The target is an N-acetyltransferase domain-containing protein from Streptomyces.

Target sequence: MTAMQTRHARPDDAAAVAGVHVRSWQVAFSGLVPQHYLDAMTPSREEPAWKTRIAAARWPALGVLVAETEAGIVGFAGFGPSEGIPAIAETGTLYAEPEVWGTGIGKQLMLATMATLERADYTQASNC

Starting nanobody, numbered sequentially along the chain: DVQLVESGGGVVQPGGSLRLSCVASGYIYHLFLMGWYRQAPGKEREKVAHIILGGPPNYADSAKGRFTISRDESKNTVYLQMNSLRPEDTAAYYCRARDPITLESYWGQGTLVTVSS

Computed backbone of the complex, before any changes:
């Protein structure tokens, strides 16, 4: 089992989070979406939006968790209130580097997300 | 920079069927979550159905058993097959896509569905 810790994302993690997001999409959705769209995704294009999202965190109700190993950030999970329904949480962004798929890191991220949401005052959570 | 164009609305008798289409163009990662909403005159906009990439469809109670959402990723298109239409389904139907990073929504201009005899 790879040694891994989850923690709150910081704004300086934005580049790494964008990298995980882009690489995960490019592998996971190959053959499912047009290739030219996947080819246009770059971490540098996404990084400013990720920095803004991470900086807007309001723990435990809204935030981004990262999974970190000795190799750096290998996964993340984003969560927050569902659009238009503040009492319902949404866990719509959970991604990991392709090379760690099947190692249990995704499950560890989901468990950490659920534990965080239990400390918030949501009445239920949905996976989006 | 994302554009959504709905089509397929029209006038149909009760019990009839329509298939709505929504074609997305622009920056494609907005295809992660797509869905259909409707707004009848004098009422608030309400969800009909949504579908996320790689996930199962999700339906409002009013749509279950009668409507089917599907998507064709090769055409950047999401569909709403509406069967057994009723007068209360009369509304403007809007396509939605949500930005997976900012969580903001993009909306189409709508397509009108009228169910009347």
């Amino acid at each position: 089992m790879t040694a891994m810790q989850t923690r709150h994302a910081r704004p300086d993690d934005a580049a790494a989070v964008a990298g995980v997001h882009v690489r995960s999409w490019q592998v996971a959705f190959s053959g499912l979406v047009p290739q030219h769209y996947l080819d246009a995704m770059t971490p540098s294009r996404e990084e400013p939006a990720w920095k803004t999202r991470i900086a807007a965190a309001r723990w435990p109700a809204l935030g981004v968790l990262v999974a970190e190993t000795e190799a750096g950030i290998v996964g993340f999970a984003g969560f927050g209130p569902s659009e238009g329904i503040p009492a319902i949480a949404e866990t719509g962004t959970l991604y990991a580097e392709p090379e760690v798929w099947g190692t249990g890191i995704g499950k560890q991220l989901m468990l950490a997300t659920m534990a965080t949401l239990e400390r918030a005052d949501y009445t239920q959570a949905s996976n989006c | 920079d994302v554009q959504l164009v709905e089509s397929g609305g029209g006038v149909v008798q009760p019990g009839g069927s329509l298939r709505l289409s929504c074609v997305a163009s622009g920056y494609i990662y907005h295809l992660f979550l797509m869905g259909w909403y409707r707004q009848a005159p004098g009422k608030e906009r309400e969800k009909v159905a949504h579908i996320i990439l790689g996930g199962p469809p999700n339906y409002a109670d009013s749509a279950k058993g009668r409507f089917t959402i599907s998507r064709d990723e090769s055409k950047n298109t999401v569909y709403l097959q509406m069967n057994s239409l009723r007068p209360e389904d009369t509304a403007a139907y809007y396509c939605r896509a949500r930005d997976p990073i900012t969580l903001e929504s993009y909306w189409g201009q709508g397509t009108l569905v009228t169910v009347s005899s």

All structures and binding effects here are inferred by computation, not measured.

Problem. In the model, do the binder substitutions I101T and L103I tighten or loosen the complex?

Solution. They loosen the modelled complex, so we keep the starting design. In its CDR3, I101 rests against target H21, E46, A49 and W50, and L103 against target R53. The candidate cannot be placed reliably, so lost hydrophobic packing is only a possible cause.

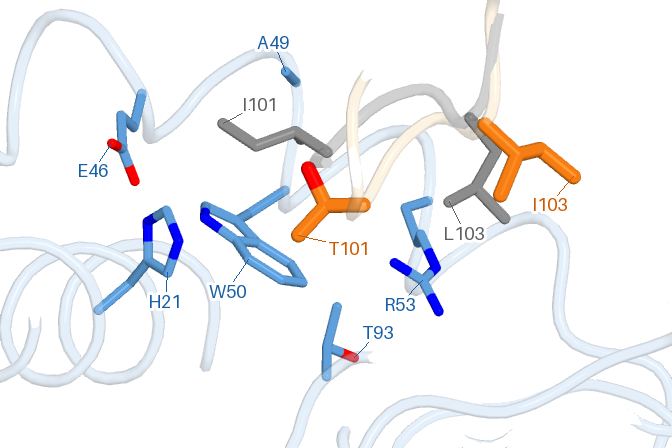
I101T and L103I on the earlier pose near target H21, W50 and R53, with old side chains gray, new ones orange and target residues blue. Throughout, dashed lines are the polar contacts of just the one model drawn; the text goes by what most predictions agree on, which may be fewer bonds.

Problem. Do L53I, P100Q and L103W leave predicted binding intact?

Solution. Yes, and they improve it, giving the best design so far. The pose shifts, and W103 reaches beyond target R53 to F79, G80 and E90, hydrogen-bonding to the P81 backbone. Q100 trades proline's backbone bond with target R53 for hydrogen bonds to H21 and Y95, while binder I53 keeps leucine's partners. The CDR3 contacts plausibly explain the gain.

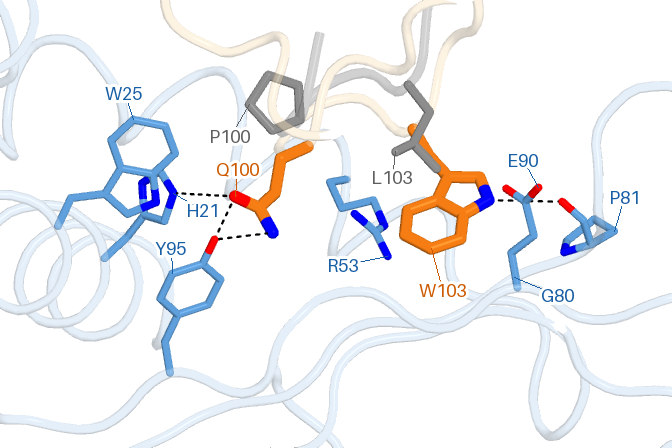
L103W and P100Q with target H21, R53, P81 and Y95.

Problem. With L33S and I101V, is the binder predicted to become less sticky?

Solution. Yes, less sticky, and both are dropped. S33 nearly loses target C128, and the shorter V101 keeps target A49 and W50 but misses H21 and E46. New contacts from CDR1 apparently cannot compensate.

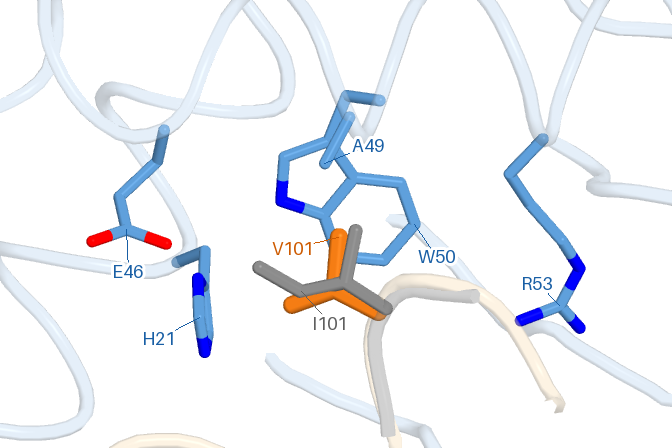
I101V with target H21, E46, A49 and W50.

Problem. Is predicted binding impaired by I28R, H30F and I101Q?

Solution. Yes, impaired, so we discard them. Binder I28 and H30 only graze the target, which casts suspicion on polar glutamine replacing the well-packed I101, but no dependable pose is available to check.

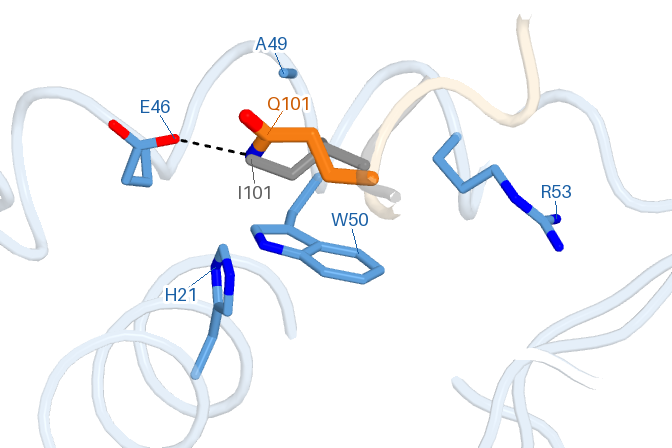
I101Q with target H21, E46, A49 and W50.

Problem. Do Y27F and I28H tighten or loosen the modelled complex?

Solution. They tighten it and are carried forward. Binder residue 27 moves from brushing target R45 to brushing target Y37, and H28 has no lasting partner. These contacts do not explain the gain.

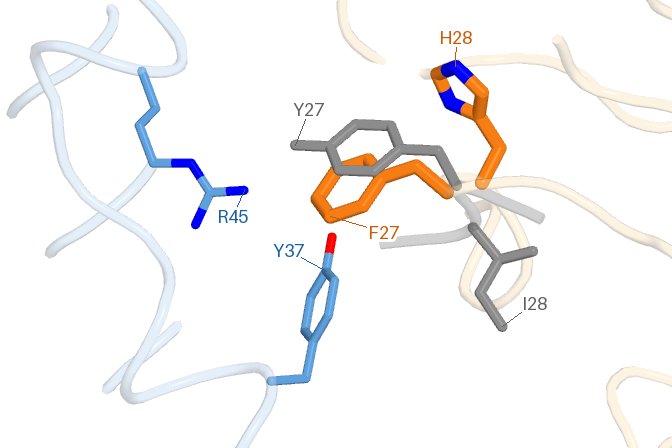
Y27F and I28H with target Y37 and R45.

Problem. Does predicted binding survive H50Y, Q100L, T102P and S105H intact?

Solution. No, it suffers, and none is kept. Leucine cannot make Q100's hydrogen bond to target Y95. P102 gains target F79, G80 and E90, but in the shifted pose I101 leaves target H21, E46 and A49, probably a poor exchange.

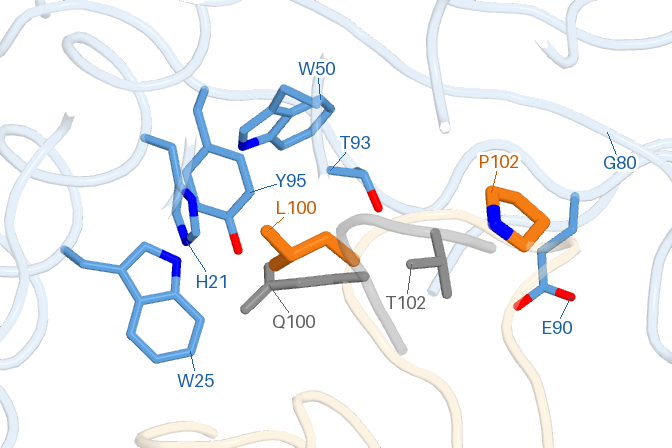
Q100L and T102P with target H21, G80, E90 and Y95.

Problem. Can you tell me whether R98K and W103F make the modelled binder less sticky?

Solution. They do, so both are rejected. K98 preserves the salt bridge to target E90. The smaller F103 loses target L62, G78 and E90 and, lacking tryptophan's ring NH, the bond to P81. That seems the likelier cost.

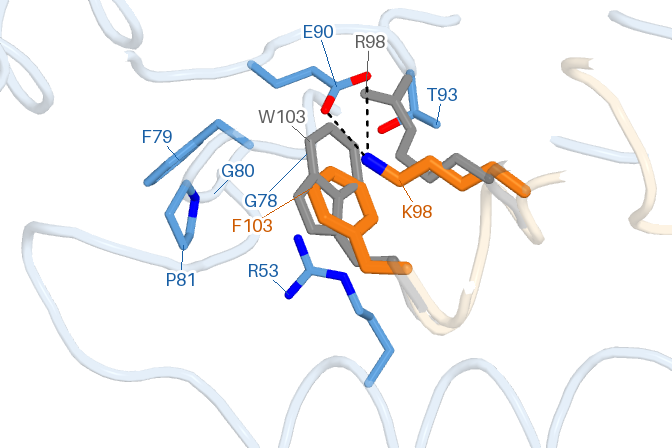
W103F and R98K with target G78, P81 and E90.

Problem. Do F32L, I53R, R96W and I101V impair computed binding?

Solution. Yes, and the best design so far stands. Arginine at binder position 53 leaves the target's aromatic W25 and F29, W96 forfeits a salt bridge to target E90, and V101 again misses target H21 and E46. The pose also shifts, so the blame is hard to divide.

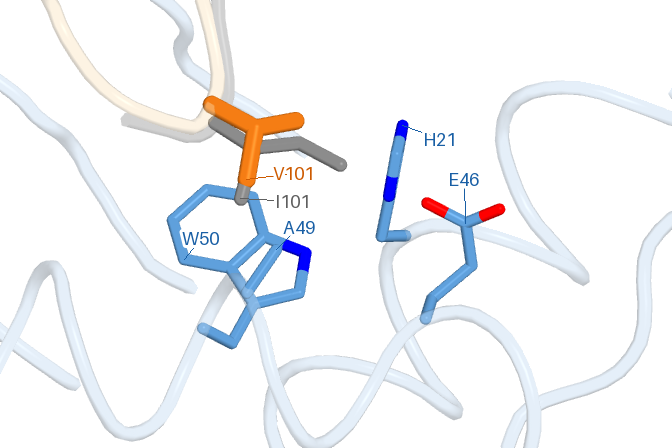
I101V with target H21, E46, A49 and W50.

Problem. Is the modelled complex tighter or looser with F32Y, L33Y, I101S and S105Y?

Solution. Far looser, and we set the candidate aside. Small, polar serine may give up I101's packing, and the tyrosines may crowd the interface, but without a reliable pose both ideas are conjecture.

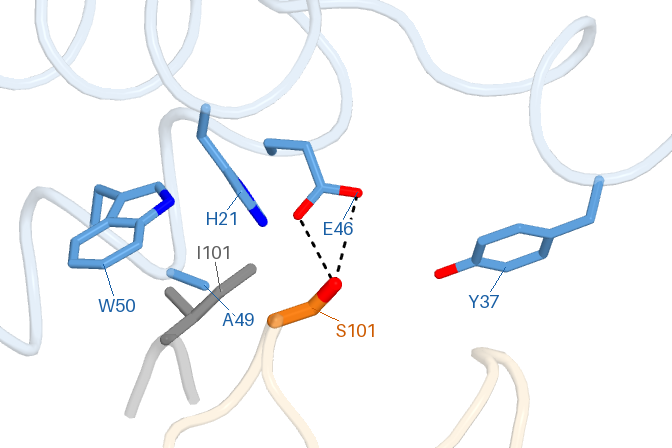
I101S with target H21, E46, A49 and W50.

Problem. Do I52Y, R96Y and I101F leave predicted binding intact?

Solution. No, they impair it severely and are dropped. Y52 gains a hydrogen bond to the backbone of target T91, but Y96 loses the salt bridge to target E90, and F101 loses target A49. Shape may matter at 101 as well as hydrophobicity.

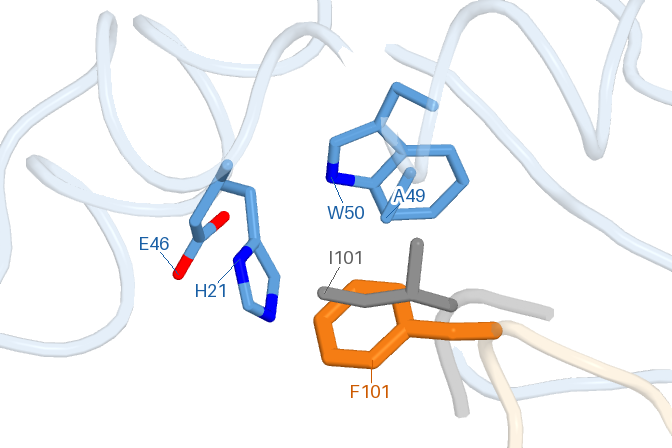
I101F with target H21, E46, A49 and W50.

Problem. With F27Y, Q100N and W103L, should we expect a less sticky binder?

Solution. Yes, far less sticky in the prediction, so none stays. No trustworthy pose emerges. Asparagine may be too short to reach target Y95, and leucine lacks the broad ring and hydrogen-bond donor of W103.

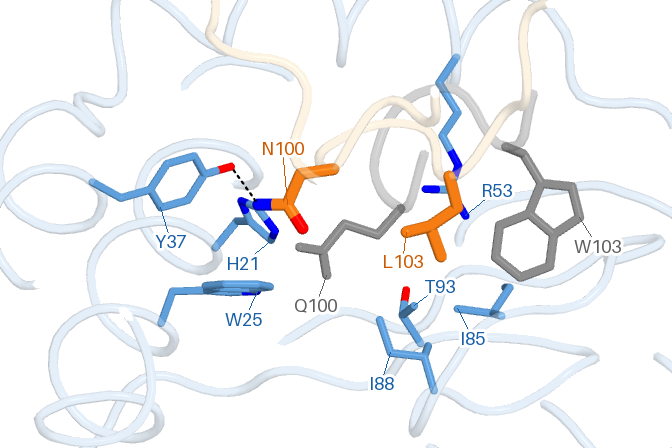
W103L and Q100N with target H21, W25 and R53.

Problem. Is predicted binding impaired by L33K, N58K, R96S and S105G?

Solution. Not at all; it is enhanced, and this becomes the best design so far. K33 exchanges leucine's contact with target C128 for salt bridges to E83 and E90. K58, at a previously idle position, bonds to the backbone of target N127 and C128. S96 surrenders its bridge to target E90, but R98 adds one to E83. Positive charge seems better placed around this acidic pair.

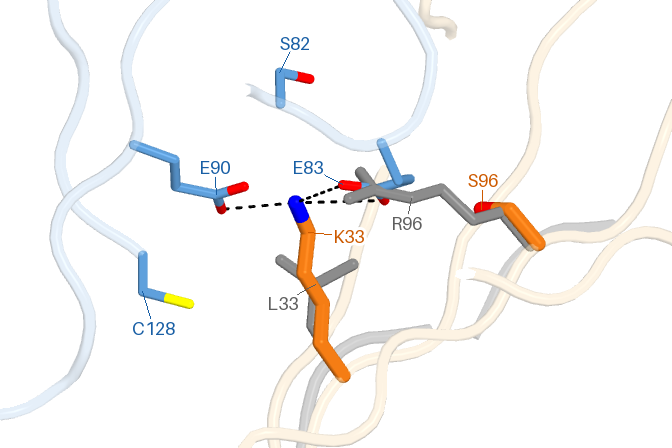
L33K and R96S with target E83, E90 and C128.

Problem. In the model, do K33L, I53L and P56I tighten or loosen the complex?

Solution. They loosen it and are discarded. L53 adds target F29, and position 56 stays out of contact. The probable cost is removing K33's salt bridges to target E83 and E90.

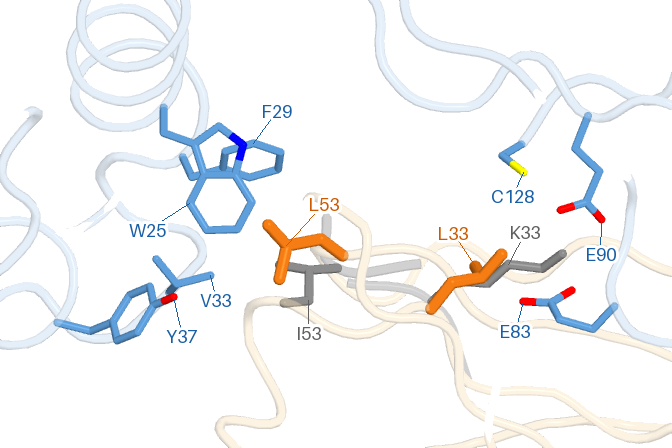
I53L and K33L with target W25, F29, E83 and E90.

Problem. Does computed binding stay intact with I52M and G54I?

Solution. Yes, and it improves, so both are kept. M52 retains target C128. Where glycine only skims target F29, I54 lies against W25 and F29, suggesting that this aromatic surface rewards more hydrophobic cover.

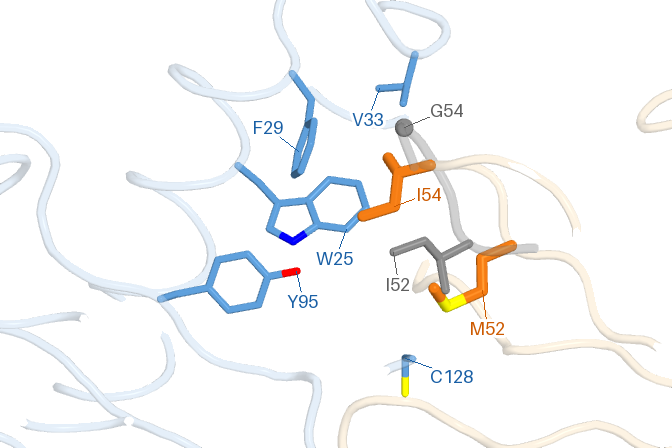
G54I and I52M with target W25, F29 and C128.

Problem. Do K33Q and R98T make the modelled binder less sticky?

Solution. Yes, much less, and we reject them. The candidate has no reliable placement, but both original side chains bridge to target E83 and E90, so lost charge pairing is the natural inference.

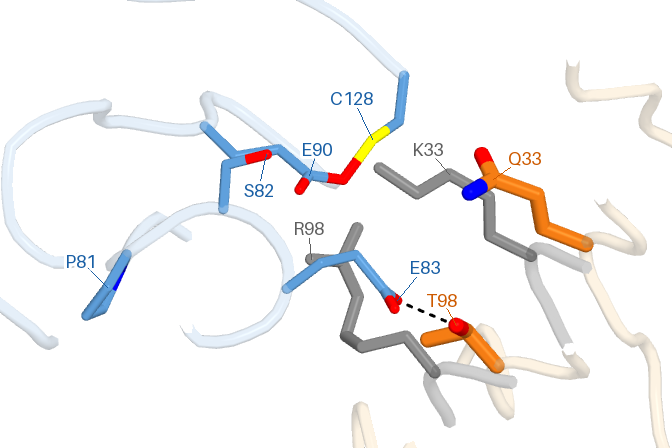
R98T and K33Q with target E83 and E90.

Problem. Is predicted binding impaired by H30Y and S96Q?

Solution. Yes, greatly, and neither is kept. Y30 gains target W25, V33, P34 and Y37, and Q96 presses against target E83. Yet K33 loses its bridge to E83, while I53 and I54 lose target Y37 and W25, respectively. The larger side chains may displace more useful neighbours.

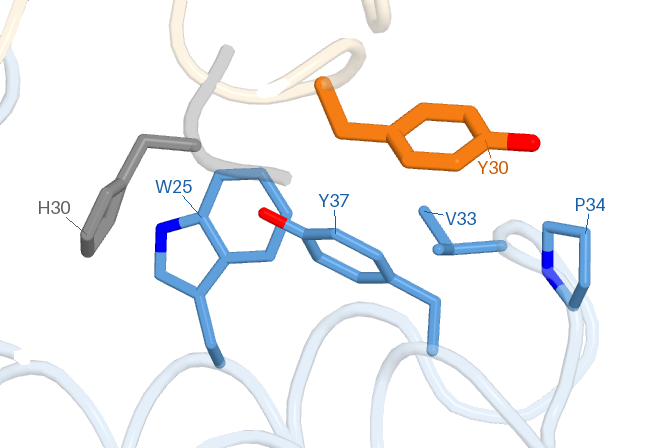
H30Y, with the old binder laid onto the new pose, near target W25, V33, P34 and Y37.

Problem. Do L31R and S96T tighten or loosen the modelled complex?

Solution. They tighten it and are adopted. R31 gives up leucine's contact with target W25, and T96, like serine, hardly meets target E83. The gain may be indirect: in the binder's framework, Y37 now hydrogen-bonds to target S82, and R45 to the backbone of target G84.

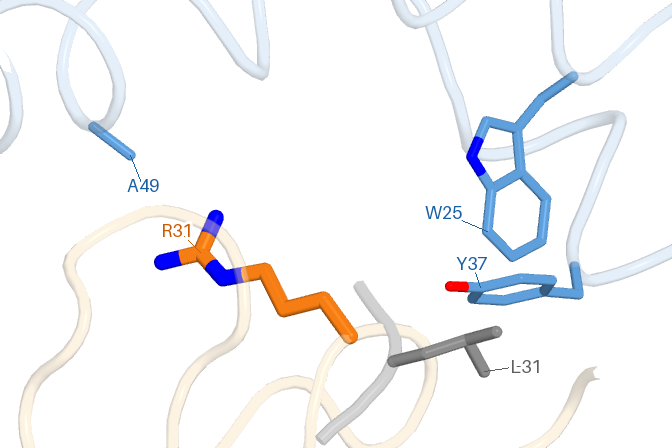
L31R with target W25, Y37 and A49.

This candidate is the best overall, with a confidently modelled interface and far better predicted binding than the start.

Final sequence: DVQLVESGGGVVQPGGSLRLSCVASGFHYHRFKMGWYRQAPGKEREKVAHIMIIGPPKYADSAKGRFTISRDESKNTVYLQMNSLRPEDTAAYYCTARDQITWEGYWGQGTLVTVSS

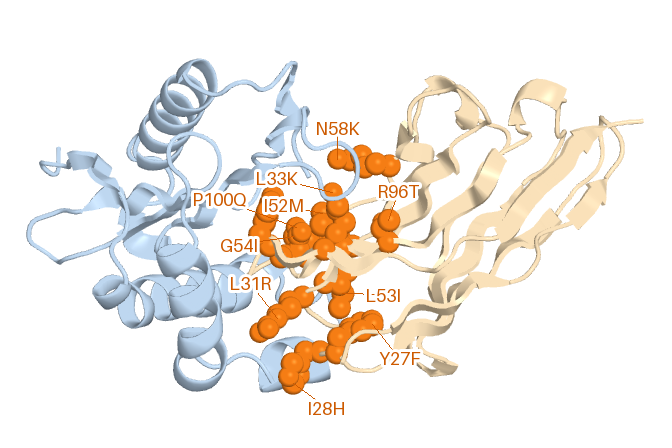
The final complex, with the target pale blue, the binder pale orange and side chains that differ from the start as orange spheres.

What, then, does this target want? Substitutions always come in groups here, so individual roles are inferred. The predictions favor positive side chains at binder positions 33 and 98, facing target E83 and E90, and hydrophobic ones at 53 and 54, covering target W25, F29 and V33. They favor isoleucine at 101 against target E46, A49 and W50, and tryptophan at 103 along the target's F79–P81 strand. Hydrogen bonds from binder Y37, R45 and K58 add support. Glutamine is retained at 100, though it is not among the final design's main contacts.

The predictions argue against neutralizing binder 33 and 98, replacing I101 or shrinking W103. Once K33 is present, they favor a small side chain at 96, and they disfavor added bulk that gains contacts at the expense of established ones.